# Recognition of a Roadblock/LAMTOR2 Domain by a Small Binder Protein

The target was a Roadblock/LAMTOR2 domain-containing protein from Roseobacter.

Target sequence: MTINEELTAFRSQFPGCSVMTFADASTGMVLGASAAVRTTQETLDALCLEGRDAVSGQLAQAVSAHFATSAQSLIGVAMHADAGGIKCFVRAPLPAPEMLCFVAGENTAFDDLLNAAKGLLTRLVSEG

Starting design: MEIKKYRIKVKGKSIIVPVGVTPNSVTMAMPEPLSDYNVSPKFESGKVKFYYEGKEVESEEIN

Structure prediction before any mutation:
Amino acid sequence: MTINEELTAFRSQFPGCSVMTFADASTGMVLGASAAVRTTQETLDALCLEGRDAVSGQLAQAVSAHFATSAQSLIGVAMHADAGGIKCFVRAPLPAPEMLCFVAGENTAFDDLLNAAKGLLTRLVSEG
Amino acid sequence: MEIKKYRIKVKGKSIIVPVGVTPNSVTMAMPEPLSDYNVSPKFESGKVKFYYEGKEVESEEIN
Repeated sequence: MTINEELTAFRSQFPGCSVMTFADASTGMVLGASAAVRTTQETLDALCLEGRDAVSGQLAQAVSAHFATSAQSLIGVAMHADAGGIKCFVRAPLPAPEMLCFVAGENTAFDDLLNAAKGLLTRLVSEG
Repeated sequence: MEIKKYRIKVKGKSIIVPVGVTPNSVTMAMPEPLSDYNVSPKFESGKVKFYYEGKEVESEEIN
């Protein structure tokens, strides 16, 4: 099963998840994607670049400085919320460089979605 | 984006959660192992709220 097929199978179980990408967290490069409606590559690229910034950008660096004792802390999960919904960015444990980025509506069972996404990420990284 | 800190209560523990806030959004970044708590933010009526297991948790802006 391809990465895109894995992501689509995941979204079929969580219909509130309208877009999901598998990406390199350091570069923001899209490695796989699934979306409920036709979505441009530019939109997918922007989501993954937003994820990179969320896990390693200015806020992430400020958080790491606040919580670090001897080395920069790794951001494991980042989220962006506005009136339209929530975007979530889950980083794989080191040394894997990958992350999942996804968009969900407010009527989603978000805790279940997030837990399942963490499981999917672990599987994708171990199979890759 | 303005960086703010909130103290939240999750399962009897007090956690400090830093966020980036704009007039219409909030971004939360949770370091390991705090990211094991599935806390999510919500931006409602100009206020940041935090949810755990589908329920709003107590929160207080600090600084």

Nothing here was measured: the complexes are computed models, and every reported effect rests on how a structure prediction model rated the interface.

## The start of the third strand, the first helix and the loop between them

The first design carried Ser25Phe, with the starting design as the reference. Ser25 sat on the binder's third strand, where its small polar side chain only grazed the target's His80, Ala81 and Asp82. Phenylalanine put a large aromatic ring in its place. The result was a poorer predicted binder, and the reference stayed as it was. In the model, Phe25 rested against Asp82, and neighboring Thr27 gained contacts with Met79 and His80. A likely reason is that a nonpolar ring gains little from a charged aspartate.

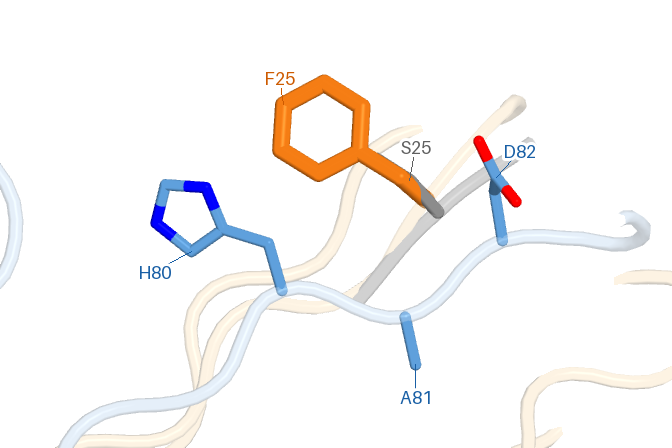
Ser25Phe, with the old side chain in gray, the new one in orange and the target's His80, Ala81 and Asp82 in blue. Only one of the repeated predictions is pictured each time, with dashes for its possible hydrogen bonds; the text counts only contacts that most of the models share.

Leu34Ile came next, on the binder's first helix. Leu34 lay against the target's Phe67, a broad aromatic surface. Isoleucine has the same number of carbon atoms as leucine but branches closer to the backbone. By the model, the design was as likely to bind as the reference, which was kept. Ile34 still lay against Phe67, and Met1, Ile3 and Val17 of the binder picked up small contacts nearby. Two nonpolar side chains of equal size probably served this aromatic neighbor equally well.

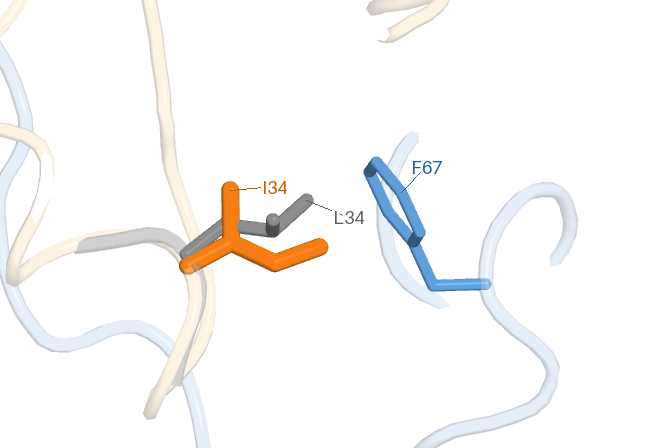
Leu34Ile beside the target's Phe67.

Glu32Tyr changed the loop just before that helix. The backbone of Glu32 was hydrogen-bonded to the backbone of the target's Leu74, while its charged side chain had no listed contact of its own. Tyrosine exchanged the negative charge for an aromatic ring with a hydroxyl group. This was a better predicted binder, so Glu32Tyr was carried forward and became part of the reference. The backbone pairing with Leu74 remained. The new side chain also covered Leu74, Ile75, Gly76 and Pro93 and formed a hydrogen bond to the backbone of Arg91. The gain probably reflects a largely nonpolar patch that an aromatic ring could cover and a carboxylate could not.

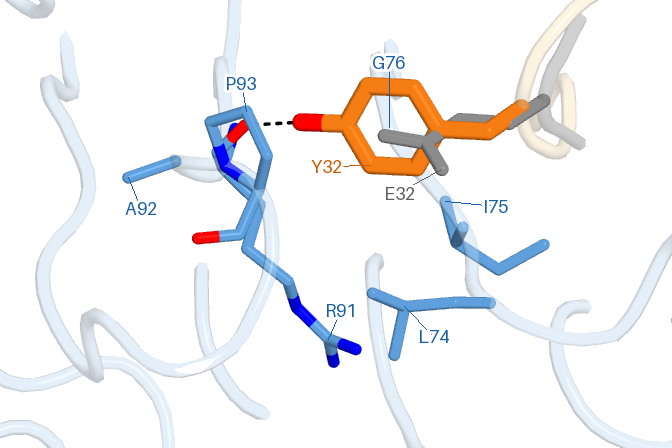
Glu32Tyr with the target's Leu74, Ile75, Gly76, Arg91, Ala92 and Pro93.

## The middle of the third strand and the first strand near His66

Met30Leu was made in the middle of the third strand. Met30 paired through its backbone with the target's Gly76 and Val77, part of the strand-to-strand contact between the two proteins. Leucine kept a nonpolar side chain but made it shorter and branched. The model expected no change in binding, and the reference stood. The backbone pairing was intact, although Tyr32 lost its contact with Pro93 and Ser40 lost its contact with Met79. The backbone, which both residues supplied equally, probably mattered more here than the shape of the side chain.

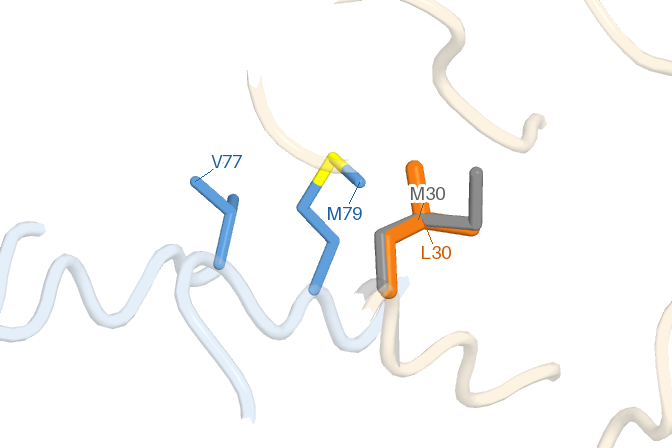
Met30Leu with the target's Val77 and Met79.

Lys5Arg kept a positive charge on the binder's first strand. Lys5 made only a light contact with the target's His66, and arginine offered a larger, flatter charged group. The design was less likely to bind, by the model, and was not adopted. Arg5 touched His66 as lightly as lysine had. Nearby, the backbone hydrogen bond from Ile16 to His66 was gone, as were the contacts of Val17 with Phe67 and Val26 with Ala81. With the charge unchanged, the contacts at position 5 itself do not explain the drop.

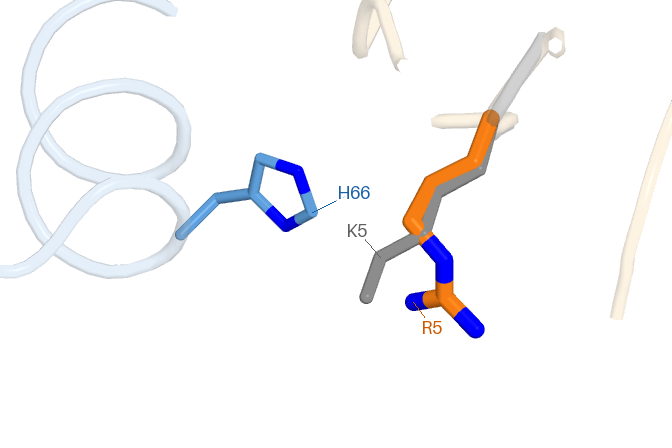
Lys5Arg beside the target's His66.

Ala29Thr returned to the third strand. Ala29 was a small residue set against the target's Leu59 and Ile75, both nonpolar. Threonine added bulk and a hydroxyl group. The replacement was expected to hurt binding, and the reference was unchanged. Thr29 kept its contact with Ile75 but met Val63 instead of Leu59. Farther away, Ile3 lost Gln58 and Ile16 lost His66. A plausible reading is that a larger, partly polar side chain suited this nonpolar spot less well than a methyl group.

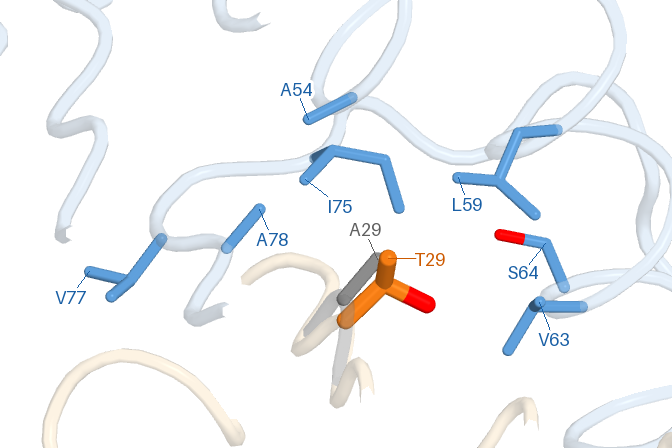
Ala29Thr with the target's Ala54, Leu59, Val63, Ser64, Ile75, Val77 and Ala78.

The next design joined two replacements, Lys5Asn/Asp36Tyr. Lys5 again made its light contact with His66, and Asp36, on the first helix, lay at the edge of the target's Lys118. One change removed a positive charge, the other a negative one. Together they gave a poorer predicted binder, and neither was kept. Asn5 had no lasting contact with the target, Tyr36 touched Lys118 only lightly, and Ile16 again lost His66. Tyrosine could not offer Lys118 the opposite charge that aspartate had, which may have contributed, but the pair was never separated.

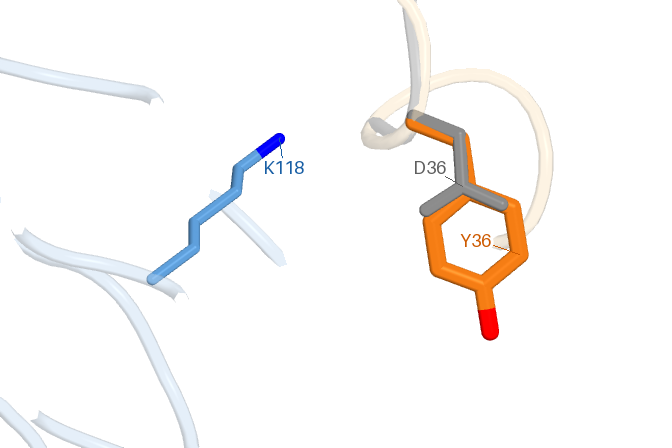
Asp36Tyr beside the target's Lys118.

## The paired strands and the fourth strand

Val26Trp/Met30Tyr placed two large aromatic residues on the third strand. Val26 paired with the target's Ala81 through its backbone and also covered it with its side chain, while Met30 paired with Gly76 and Val77. The model rated this design less likely to bind, and the reference held. All the backbone pairing survived. Tyr30 reached Met79, but Trp26 no longer covered Ala81, and Asn38 lost its hydrogen bonds to Asn115 and Lys118. Tryptophan may simply have been too large beside a small alanine, though the design does not show which replacement did the harm.

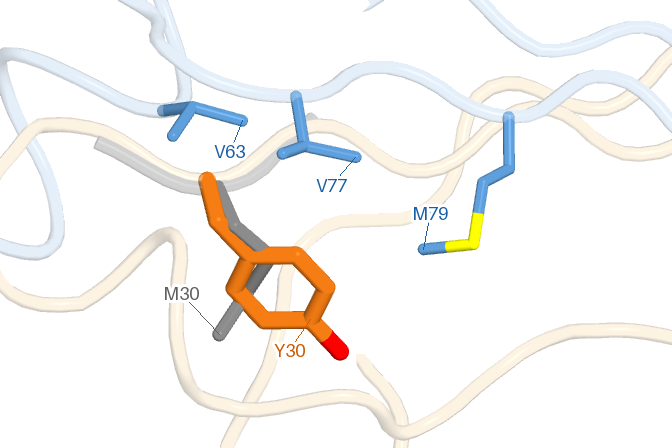
Met30Tyr with the target's Val63, Val77 and Met79.

Met28Leu/Ser40Val altered two neighboring strands. Met28, on the third strand, paired with the target's Met79 through its backbone. Ser40, on the fourth, lay against Met79 and Phe110. Leucine replaced one nonpolar side chain with another, and valine replaced a polar side chain with a nonpolar one. The pair was a better predicted binder, and both replacements joined Glu32Tyr in the reference. Leu28 kept its pairing, Val40 kept both of its neighbors, and Lys42 came to rest on Ile86. Val26 lost its side-chain contact with Ala81, and Glu53 its backbone hydrogen bond to Asp111. A nonpolar valine plausibly suited Met79 and Phe110 better than serine, but the share owed to each replacement is unknown.

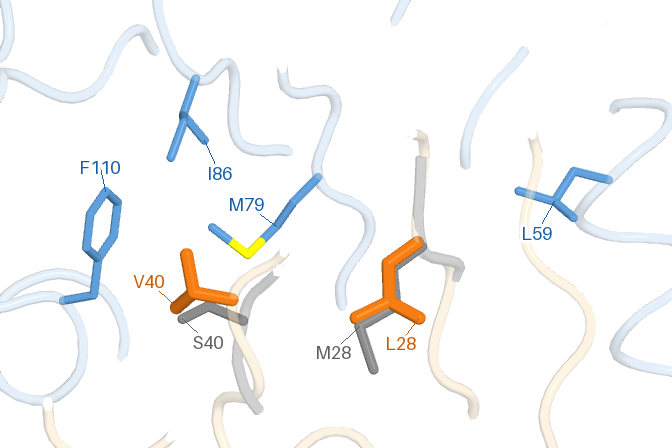
Ser40Val and Met28Leu with the target's Leu59, Met79, Ile86 and Phe110.

## The second strand and its neighbor

Pro18Phe was made on the second strand, where Pro18 lay against the target's Val63 and His66. Phenylalanine offered a much larger nonpolar surface. The model predicted binding on a par with the reference, which did not change. Phe18 kept both contacts and added Ala62. Meanwhile Lys5 lost its contact with His66, and Ile16 lost both its packing there and its backbone hydrogen bond. The added aromatic contact may have been offset by these losses around His66.

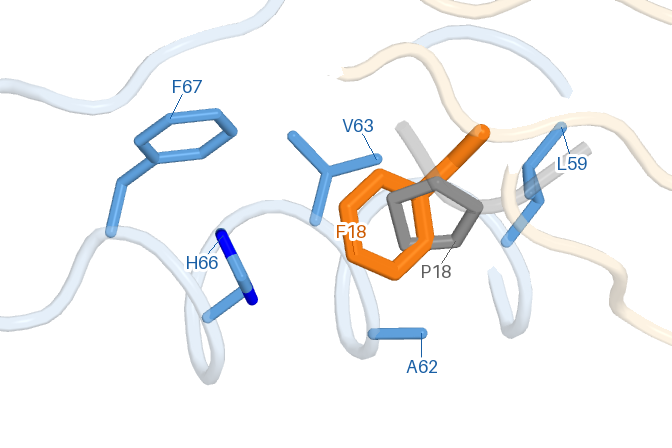
Pro18Phe with the target's Leu59, Ala62, Val63, His66 and Phe67.

Ser14Glu lay on the same strand but away from the target, and Ser14 had no lasting contact with it. Glutamate brought a longer side chain and a negative charge. The predicted binding was unchanged, and so was the reference. Glu14 also found no partner on the target, while Phe43 gained a contact with Asp82. A residue this far from the interface probably had little to act on.

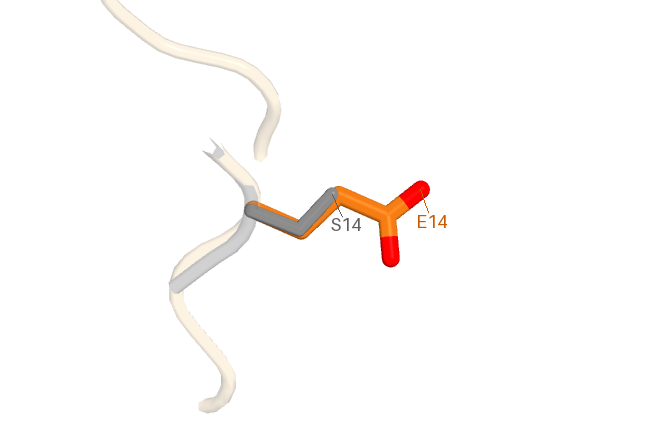
Ser14Glu, with no target residue close enough to be drawn.

Val17Tyr/Thr27Val changed the second and third strands together. Val17 rested on the target's Phe67. Thr27 lay against Leu59 and was hydrogen-bonded to His80. The design was a far poorer predicted binder, the reference remaining in place. Tyr17 only brushed Phe67. Val27 lay against Leu59 and His80, but its side chain cannot form a hydrogen bond. Ile3 shifted as well, losing Gln58 and Ala62 and gaining His66. The lost hydrogen bond to His80 is a reasonable suspect, yet the tyrosine cannot be cleared, since the two replacements were not tested apart.

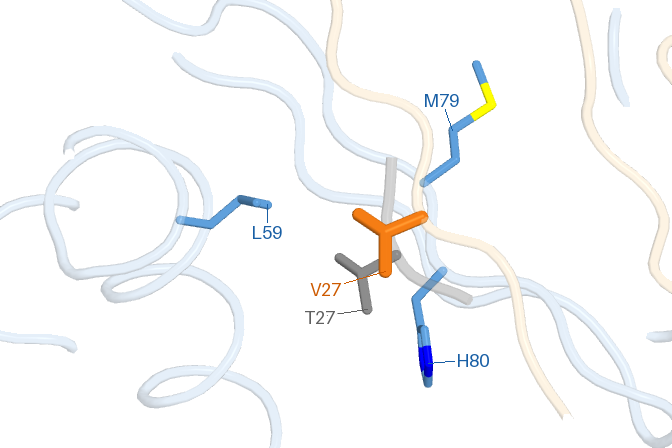
Thr27Val with the target's Leu59, Met79 and His80.

## The fourth strand, the first strand and the ends of the third

Lys42Arg exchanged one positive residue for another on the fourth strand, where Lys42 lay along the target's Ile86. By the model, the design was neither more nor less likely to bind, and the reference was retained. Arg42 kept the contact with Ile86. Tyr32 lost its contact with Gly76 and its hydrogen bond to the backbone of Arg91, while Val26 and Phe43 gained contacts with Ala81 and Asp82. Both long, positively charged side chains could probably lie along Ile86 equally well.

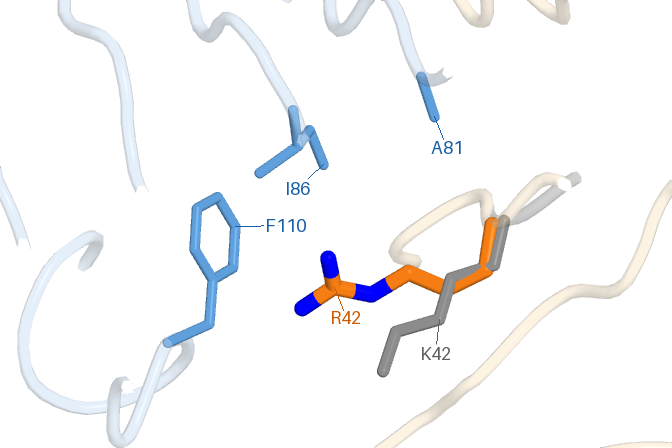
Lys42Arg with the target's Ala81, Ile86 and Phe110.

Ile3Asp was made on the first strand. Ile3 lay against the target's Gln58, Leu59 and Ala62, a mostly nonpolar stretch of helix, and aspartate is shorter and negatively charged. The replacement was expected to hurt, and isoleucine stayed in the reference. Asp3 only skimmed Leu59 and Ala62 and lost Gln58. Small gains by Val17, Val26 and Phe43 did not make up for it. A charged group probably fits poorly where a nonpolar one had covered leucine and alanine.

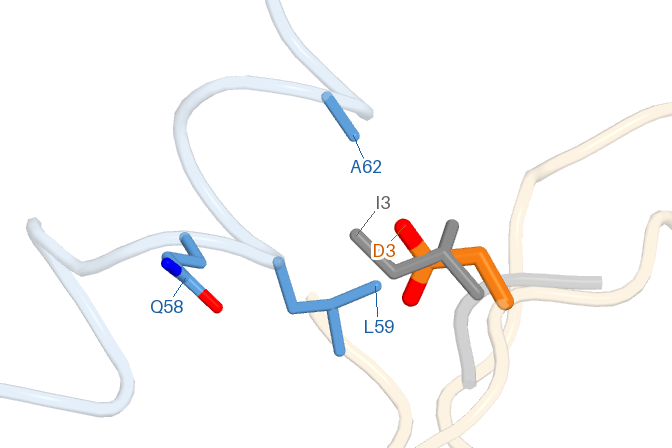
Ile3Asp with the target's Gln58, Leu59 and Ala62.

Asn24Thr lay in the loop leading into the third strand. Asn24 came only lightly near the target's Ala81, Asp82 and Ala83, and threonine is a polar residue of similar size. The model saw no difference in binding, and the reference stood. Thr24 kept the same faint contacts. With so little contact on either side of the change, the side chain probably had little influence.

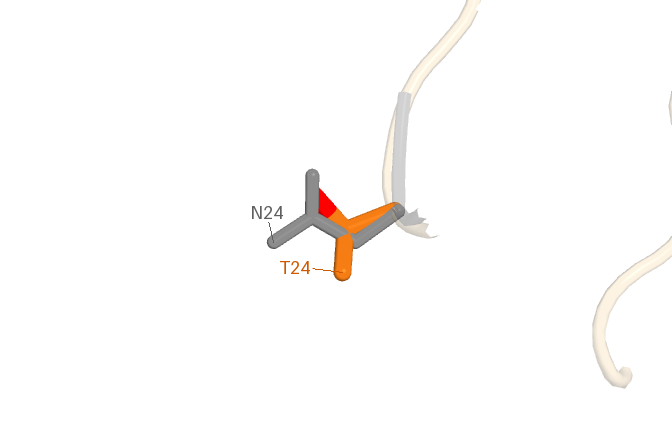
Asn24Thr, with no target residue close enough to be drawn.

Met30Leu was then made again, this time in the reference that held Glu32Tyr, Met28Leu and Ser40Val. Met30 still paired through its backbone with the target's Gly76 and Val77. The design was an equally good predicted binder, and methionine was kept. Leu30 preserved the pairing, and Val17 gained a contact with Val63. As before, the shared backbone contact probably outweighed the difference between two nonpolar side chains.

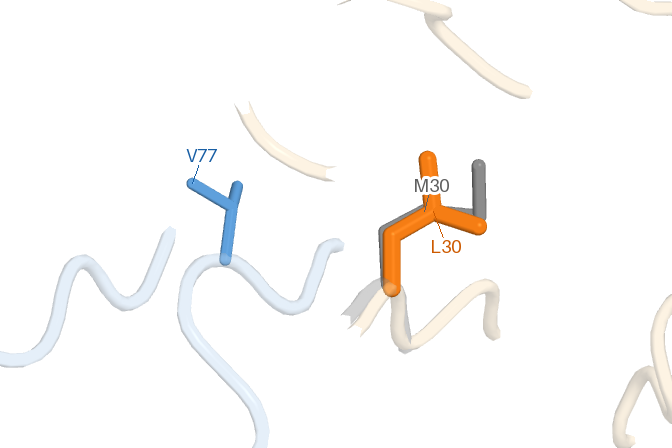
Met30Leu beside the target's Val77.

The best design overall therefore carried Glu32Tyr, Met28Leu and Ser40Val, and it was a better predicted binder than the starting design.

Final design: MEIKKYRIKVKGKSIIVPVGVTPNSVTLAMPYPLSDYNVVPKFESGKVKFYYEGKEVESEEIN

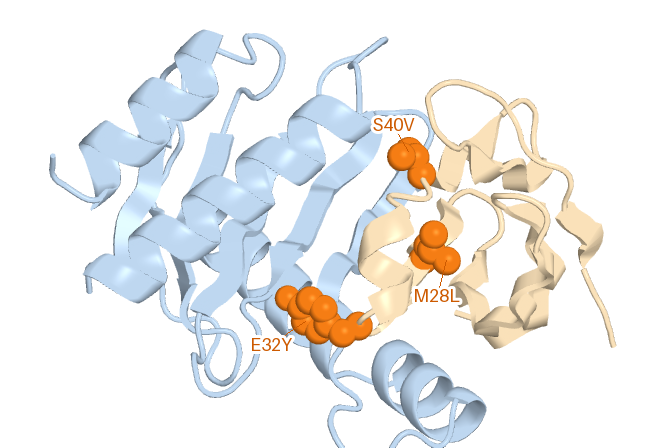
The whole final complex, with the target in pale blue, the binder in pale orange and the side chains that differ from the start as orange spheres.

## What this target wants from a binder

The predictions favored a binder strand that pairs with the target's own, through the backbones of positions 26, 28 and 30 against Ala81, Met79, Gly76 and Val77. That pairing alone was not enough, since it also persisted in poorer designs. At position 30, methionine and leucine served equally well. Large aromatics at 26 and 30 together were disfavored, with the blame unassigned.

Around the strand, the side chains had distinct tasks. Position 3 called for a nonpolar residue against Leu59 and Ala62, not a charge. Position 29 favored small alanine over threonine. Position 34 needed a nonpolar residue on Phe67, either leucine or isoleucine, and position 18 accepted proline or phenylalanine. The clearest single gain came from tyrosine at position 32, covering the nonpolar patch around Leu74 and Pro93. Valine at 40, against Met79 and Phe110, looked favorable together with leucine at 28.

Polar contacts deserved care. Threonine at 27, hydrogen-bonded to His80, was best kept, as was valine at 17, though the harm seen there came from a joint change. Lysine at 5 was favored over arginine for reasons the contacts leave open, while position 42 accepted either. A large nonpolar ring at 25, beside Asp82, was best avoided. Positions 14 and 24 had little effect in the replacements tried, so they offered little leverage on predicted binding.